# Side-chain substitutions in a minibinder against GldH

The binder covered a mixed surface on the gliding motility lipoprotein GldH from Flavobacterium, where aromatic and other hydrophobic side chains lay alongside acidic ones on strands and loops. All structures and binding effects described here were computed and remain to be confirmed by experiment.

Target sequence: MKTIRVMAVLMLVVLSSCEQNQVYRKFEKNFKENRWQKTDVRTYEFEIVQGATQYNMDVHFAHVFGYQFPSVPLTVTIENPDKTTTIKKINLEVLDKEGKDNGDCAGDICDLYATVFEDASLPVGKYKVSVSQDFEGEYLPNILGFGIEVYANLD

Starting binder sequence: RRRQRRRQRRRQQRRQRQPFSPEERALLAKMRELNRAYYEAFKNGNDVEELEKFIAELRAELRELRER

Computed backbone of the complex, before any changes:
């Protein structure tokens, strides 16, 4: 009986936090010493249940204010429901030409969003996404979090 | 246009943060300077771990100032 009350409270909190067209969102802040190791491949799984609309995917890169590198190369690997693979090479433009942060900064934390794909027709089924950093050093420094968002065009 | 609308929505979710004092802004400026020194040290093959420590210390100092 008490577990039903707790579940109801959790359901209300989740519903109040969700965007109407959001399919999937995950954001992780578990980078030890704020380092993204080259061998640390981040993985995500989501499902498309409706094939009549178009979808968008962004990565979310949180970093220390005044980032030391103007750009960060990423490899996004997407396993489609039919088990074929789509590979997207993305260069995150963290700073502009004047050295100003392109992300949205609040104090010592900046949040940068970058498009992986937009307006895409995705087959119904399950998707697996892997993201690795291709920075030339052994680790990418001053990362505070990373994740992806997938959302539908419902207009 | 589409990117601007997504960015605006994300900013609205974050807009309630307190403004920073002159002291806090000075710490942010120092942090930017250390990160630029990091970039130069990295390009020259120099050790960067001490700079990482200094950046972490500045971030901790900023958080303490905002808790007062």
């Amino acid at each position: 009986m008490k577990t039903i009350r707790v579940m109801a409270v959790l359901m209300l909190v989740v519903l109040s936090s969700c965007e109407q067209n959001q399919v999937y969102r995950k954001f992780e802040k578990n980078f030890k010493e704020n380092r993204w190791q080259k061998t640390d491949v981040r993985t995500y799984e989501f499902e498309i249940v409706q094939g009549a609309t178009q979808y968008n995917m962004d990565v979310h890169f949180a970093h220390v204010f005044g980032y030391q590198f103007p750009s960060v190369p990423l490899t996004v690997t997407i396993e489609n429901p039919d088990k074929t693979t789509t590979i997207k090479k993305i260069n995150l433009e963290v700073l502009d030409k004047e050295g100003k942060d392109n992300g949205d900064c609040a104090g010592d934390i900046c949040d940068l969003y970058a498009t992986v794909f937009e307006d895409a027709s995705l087959p119904v089924g399950k998707y697996k996404v892997s993201v690795s950093q291709d920075f030339e050093g052994e680790y990418l420094p001053n990362i505070l979090g990373f994740g992806i968002e997938v959302y539908a065009n419902l207009d | 246009r589409r990117r601007q609308r997504r960015r605006q929505r994300r900013r609205q979710q974050r807009r309630q943060r307190q403004p920073f004092s002159p002291e806090e802004r000075a710490l942010l400026a120092k942090m930017r300077e250390l990160n630029r020194a990091y970039y130069e040290a990295f390009k020259n093959g120099n050790d960067v771990e001490e700079l990482e420590k200094f950046i972490a210390e500045l971030r901790a100092e900023l958080r303490e100032l905002r808790e007062r």

The 68-residue binder had three helices. The arginine-rich first helix met acidic target residues, the second lay along the target's Val64 to Phe69 segment, and the third reached target Arg35, Asp108 and Tyr139. Each step was compared with the parent, the best design up to that point. Substituted residues always belong to the binder.

## 1. Leu28 to Met

Changing Leu28 to Met in the second helix was predicted to be damaging. Leucine had packed against target Phe65, Gly107 and Asp108, whereas the variant could not be placed reliably. A branched side chain may have filled this site better than a flexible, linear one.

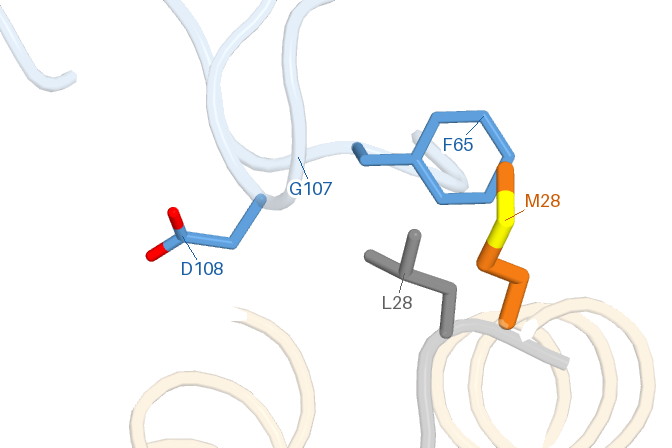
Leu28 to Met beside target Phe65, Gly107 and Asp108, with the old side chain in gray, the new one in orange and target residues in blue. The close-ups each come from a single predicted structure, whose polar contacts are dashed; some don't hold up in repeat predictions, and the text doesn't count them.

## 2. Leu28 to Arg

With Leu28 to Arg, the modelled interaction got weaker. Although target Asp108 offered a possible charge partner, no dependable binding geometry emerged. As with methionine, a long, flexible side chain seemed a poor replacement for leucine against target Phe65.

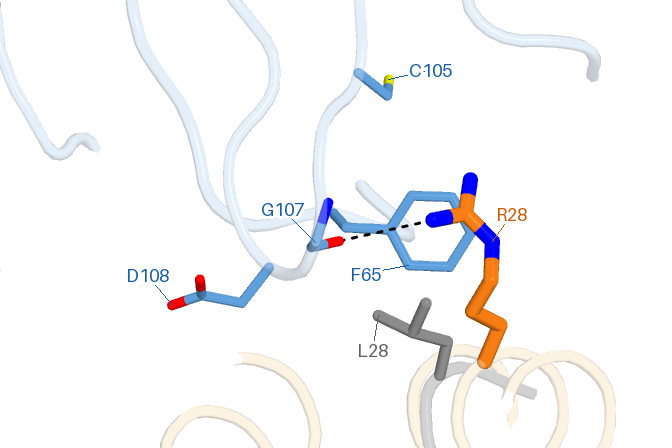
Leu28 to Arg near target Phe65, Cys105, Gly107 and Asp108.

## 3. Arg17 to Trp and Glu52 to Trp

Arg17 to Trp together with Glu52 to Trp came out far behind in the prediction. Arg17, in a loop, had rested on target Ala106. Glu52, in the third helix, had formed a salt bridge with target Arg35 and a hydrogen bond to target Tyr139. Tryptophan cannot supply that negative charge, but the variant's placement was uncertain and neither substitution could be singled out.

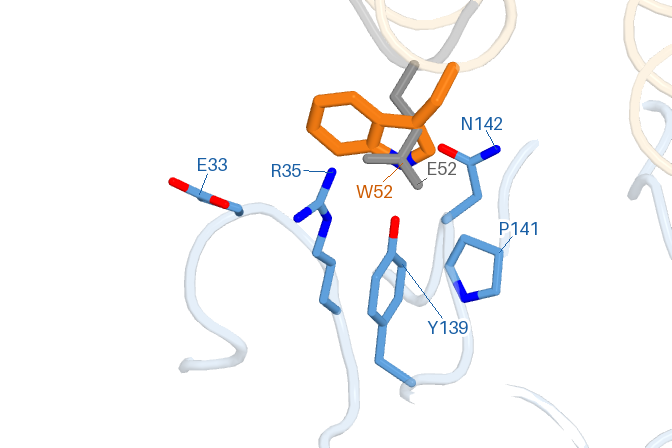
Glu52 to Trp near target Arg35, Tyr139 and Pro141.

## 4. Arg2 to Lys and Glu52 to Phe

The variant carrying Arg2 to Lys and Glu52 to Phe was expected to be a weaker binder. In the first helix, Arg2 had bonded to target Asp119 and Asn153, while lysine only grazed target Asp155. Phe52 packed against target Arg35 and Pro141 without glutamate's salt bridge or hydrogen bond. Losing polar partners at either site could have been responsible.

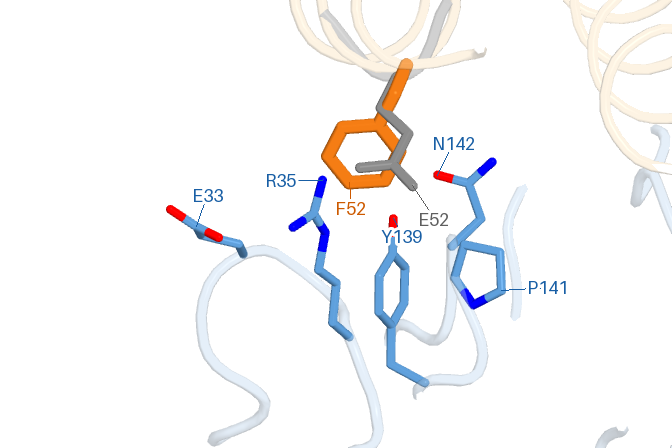
Glu52 to Phe among target Arg35, Tyr139 and Pro141.

## 5. Arg3 to Ile and Arg59 to Tyr

Combining Arg3 to Ile with Arg59 to Tyr was predicted to be strongly deleterious. Arg3 had made no lasting contact, but Arg59 in the third helix had lain against target Val64 and Leu144 and paired with target Asp108. The variant had no well-defined position. Removal of that charge pair was a plausible cause, though it was not tested alone.

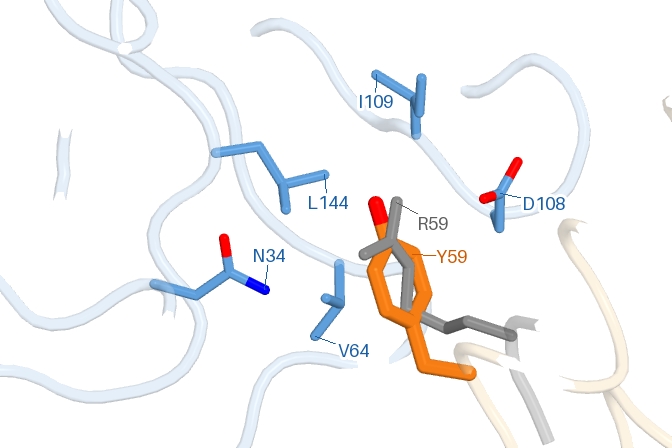
Arg59 to Tyr near target Val64, Asp108 and Leu144.

## 6. Arg3 to Leu

Arg3 to Leu, in the first helix, was predicted to be neutral. Leucine added packing on target Tyr113, while binder Met31 lost touch with target Val64. The new contact brought no evident net advantage, and the starting design remained the parent.

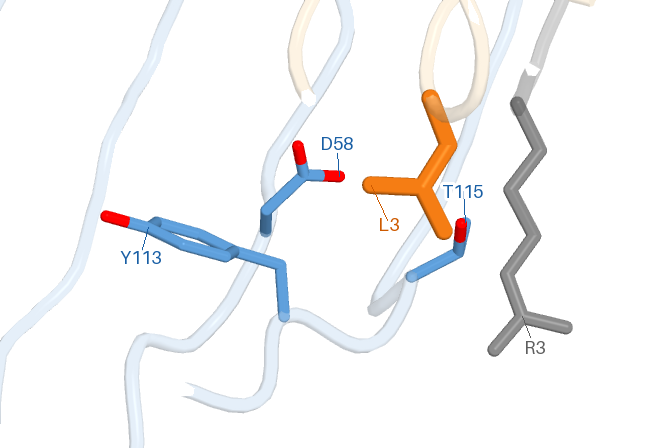
Arg3 to Leu near target Asp58, Tyr113 and Thr115.

## 7. Phe42 to Trp

The modelled interaction became weaker with Phe42 to Trp. This second-helix phenylalanine had nestled against target Phe69, Phe135, Glu136 and Gly137. The larger indole ring may have fitted poorly there, although the variant's placement was too uncertain to show this.

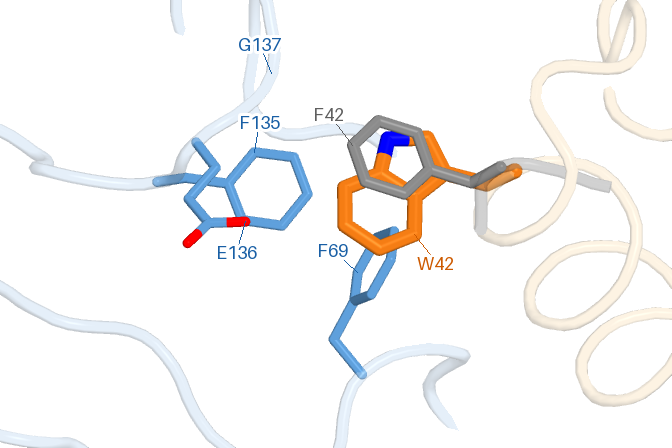
Phe42 to Trp beside target Phe69, Phe135, Glu136 and Gly137.

## 8. Met31 to Leu

Met31 to Leu, in the second helix, was predicted to be highly advantageous. Both side chains packed on target Val64, Phe65 and Asp108, so the contacts alone did not explain the gain. Leucine's compact shape and lower flexibility may have suited this partly hydrophobic patch. The binder shifted, giving up the salt bridges from its Arg10 to target Glu149 and from its Arg63 to target Asp108. This variant became the parent.

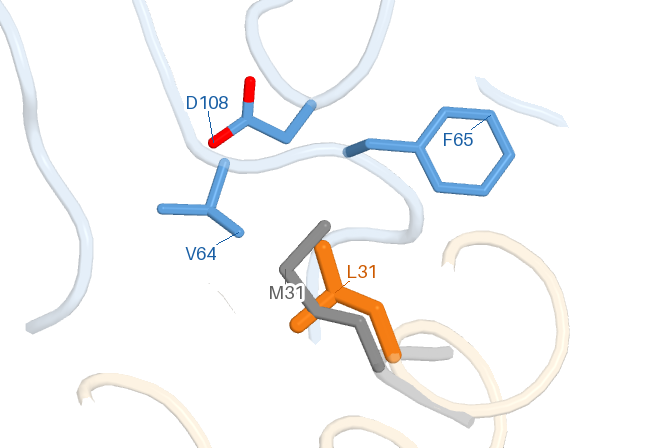
Met31 to Leu against target Val64, Phe65 and Asp108.

## 9. Phe42 to Trp and Arg59 to Val

Phe42 to Trp with Arg59 to Val was expected to give a much weaker binder. Tryptophan kept target Phe69 and Phe135 but lost Glu136 and Gly137. Valine still reached target Val64, but neither Leu144 nor Asp108. Binder Arg63 regained its salt bridge to that aspartate, apparently without making up the difference. Both substitutions may have contributed.

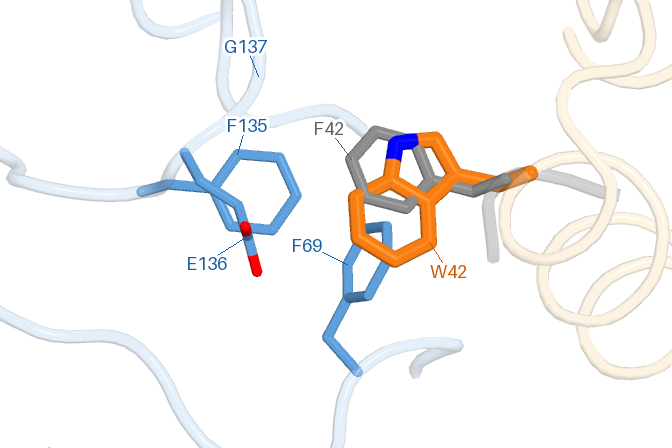
Phe42 to Trp near target Phe69, Phe135, Glu136 and Gly137.

## 10. Phe42 to Met and Glu52 to Leu

For Phe42 to Met plus Glu52 to Leu, the modelled interaction got much weaker. The pair removed both the aromatic ring beside target Phe69 and Phe135 and the carboxylate facing target Arg35 and Tyr139. No trustworthy complex was obtained, and the two effects could not be separated.

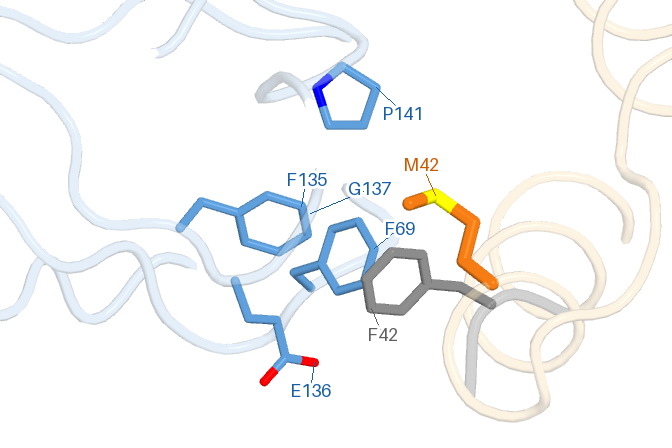
Phe42 to Met near target Phe69, Phe135 and Pro141, with the variant superimposed on the parent's pose.

## 11. Arg15 to Leu and Arg59 to Glu

Together, Arg15 to Leu and Arg59 to Glu were predicted to be severely damaging. The loop residue Arg15 had packed on target Ala106, which leucine merely brushed. The binder adopted a different pose, with Glu59 pairing with target Arg35 but lying close to the like-charged target Glu33. Repulsion from target Asp108, the arginine's former partner, may have disfavored the original arrangement.

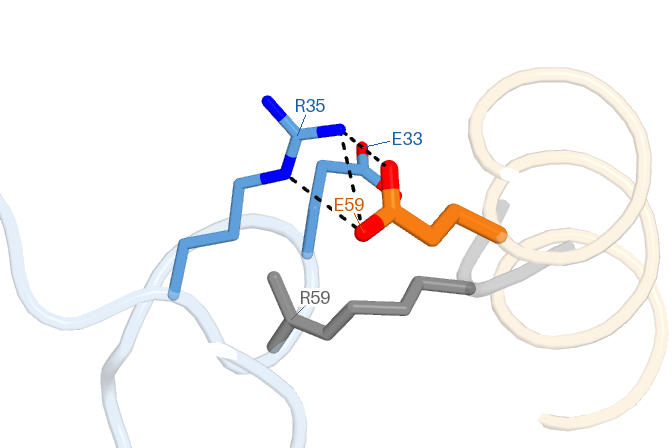
Arg59 to Glu near target Glu33 and Arg35, with the parent superimposed on the new pose.

## 12. Tyr39 to Glu

Tyr39 to Glu, in the second helix, fell far behind in the prediction. Glutamate still touched target Gln68 and Phe69, but a charged group probably made a poorer partner for them than a broad aromatic ring. The binder also shifted, and its Leu28 and Leu62 lost contact with target Asp108.

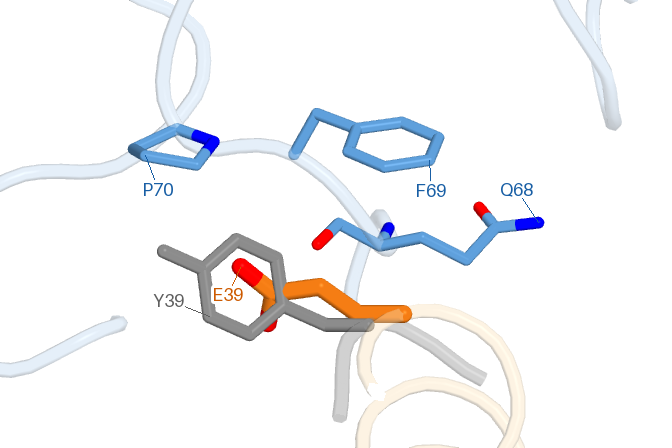
Tyr39 to Glu beside target Gln68, Phe69 and Pro70.

## 13. Leu31 to Met and Lys53 to Arg

Leu31 to Met accompanied by Lys53 to Arg was predicted to be markedly deleterious. In a shifted pose, methionine retained target Val64 and Asp108 but lost Phe65. Neither residue at position 53, in the third helix, engaged the target steadily. Given step 8, the return to methionine was the likelier cause.

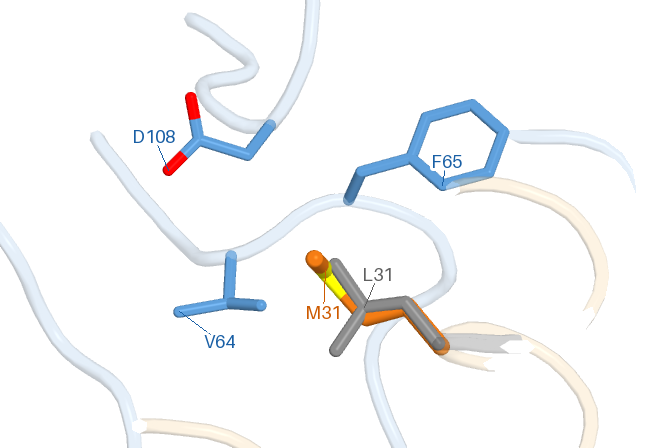
Leu31 to Met beside target Val64, Phe65 and Asp108.

## 14. Leu31 to Thr and Arg66 to Trp

The design with Leu31 to Thr and Arg66 to Trp was expected to be a far weaker binder. Threonine is smaller and more polar than the leucine that had covered target Val64 and Phe65, and tryptophan could not preserve the salt bridge from the third helix to target Asp108. Either change could have mattered, and the binding geometry remained unresolved.

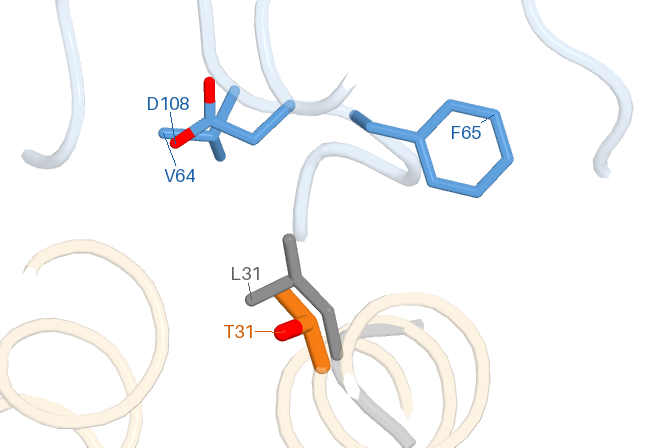
Leu31 to Thr near target Val64, Phe65 and Asp108.

## 15. Arg9 to Leu

Arg9 to Leu, in the first helix, was predicted to be tolerated, with essentially no change. Neither side chain held a steady contact. As the pose shifted, binder Arg6 reached target Tyr151 and binder Arg10 reached target Asp58 and Tyr113, without evident benefit. The parent was retained.

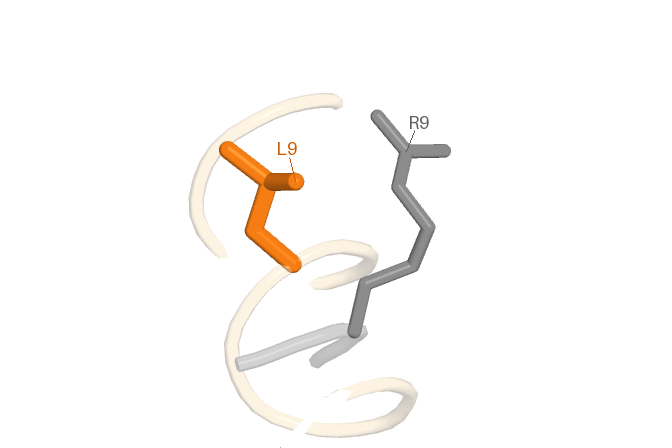
Arg9 to Leu, with no target residue near enough to be drawn.

## 16. Gln12 to Arg and Leu62 to Ile

The combination of Gln12 to Arg and Leu62 to Ile was predicted to be beneficial. In the first helix, glutamine had only skimmed target Asp104, whereas arginine formed salt bridges with target Asp58 and Glu149. In the third, isoleucine packed on target Asp108 as leucine had. The binder shifted, pairing its Arg5 with target Glu118 and its Arg63 with target Asp108. Better charge matching was a reasonable explanation, but neither substitution was isolated. Both were kept.

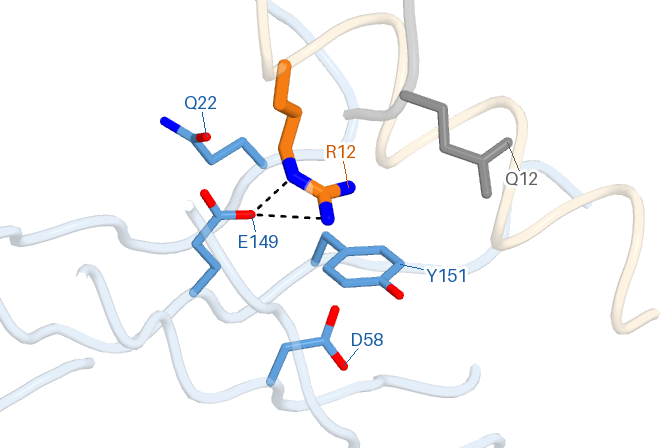
Gln12 to Arg near target Asp58, Glu149 and Tyr151, with the parent superimposed on the new pose.

## The resulting design

The best design carried Gln12 to Arg, Met31 to Leu and Leu62 to Ile. It came out far ahead of the starting binder in the prediction, with a confidently modelled interface.

Final binder sequence: RRRQRRRQRRRRQRRQRQPFSPEERALLAKLRELNRAYYEAFKNGNDVEELEKFIAELRAEIRELRER

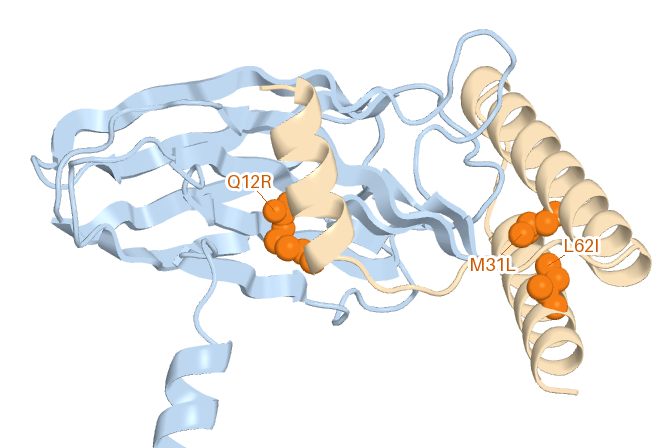
The whole final complex, with the target in pale blue, the binder in pale orange and side chains that differ from the start as orange spheres.

## What the predictions favor on this target

The predictions favored a hydrophobic second helix with closely matched side-chain shapes. Leucine was preferred at binder positions 28 and 31, around target Phe65, as were Tyr39 against target Gln68 and Phe69, and Phe42 between target Phe69 and Phe135. Binder Arg32, Asn35 and Tyr38 also lined this face, with Asn35 hydrogen-bonding to the target backbone, but they were never varied.

Around this core, the preferred designs matched the target's charges: binder Glu52 faced target Arg35, binder Arg59 faced target Asp108, and binder Arg12 faced target Asp58 and Glu149. This evidence was less direct, since those positions changed only in paired substitutions.

The predictions argued against methionine at binder position 28 or 31, arginine at 28, glutamate at 39 and tryptophan at 42, and, more tentatively, against removing the charges at 52 and 59. Leucine at position 3 or 9 offered no predicted gain.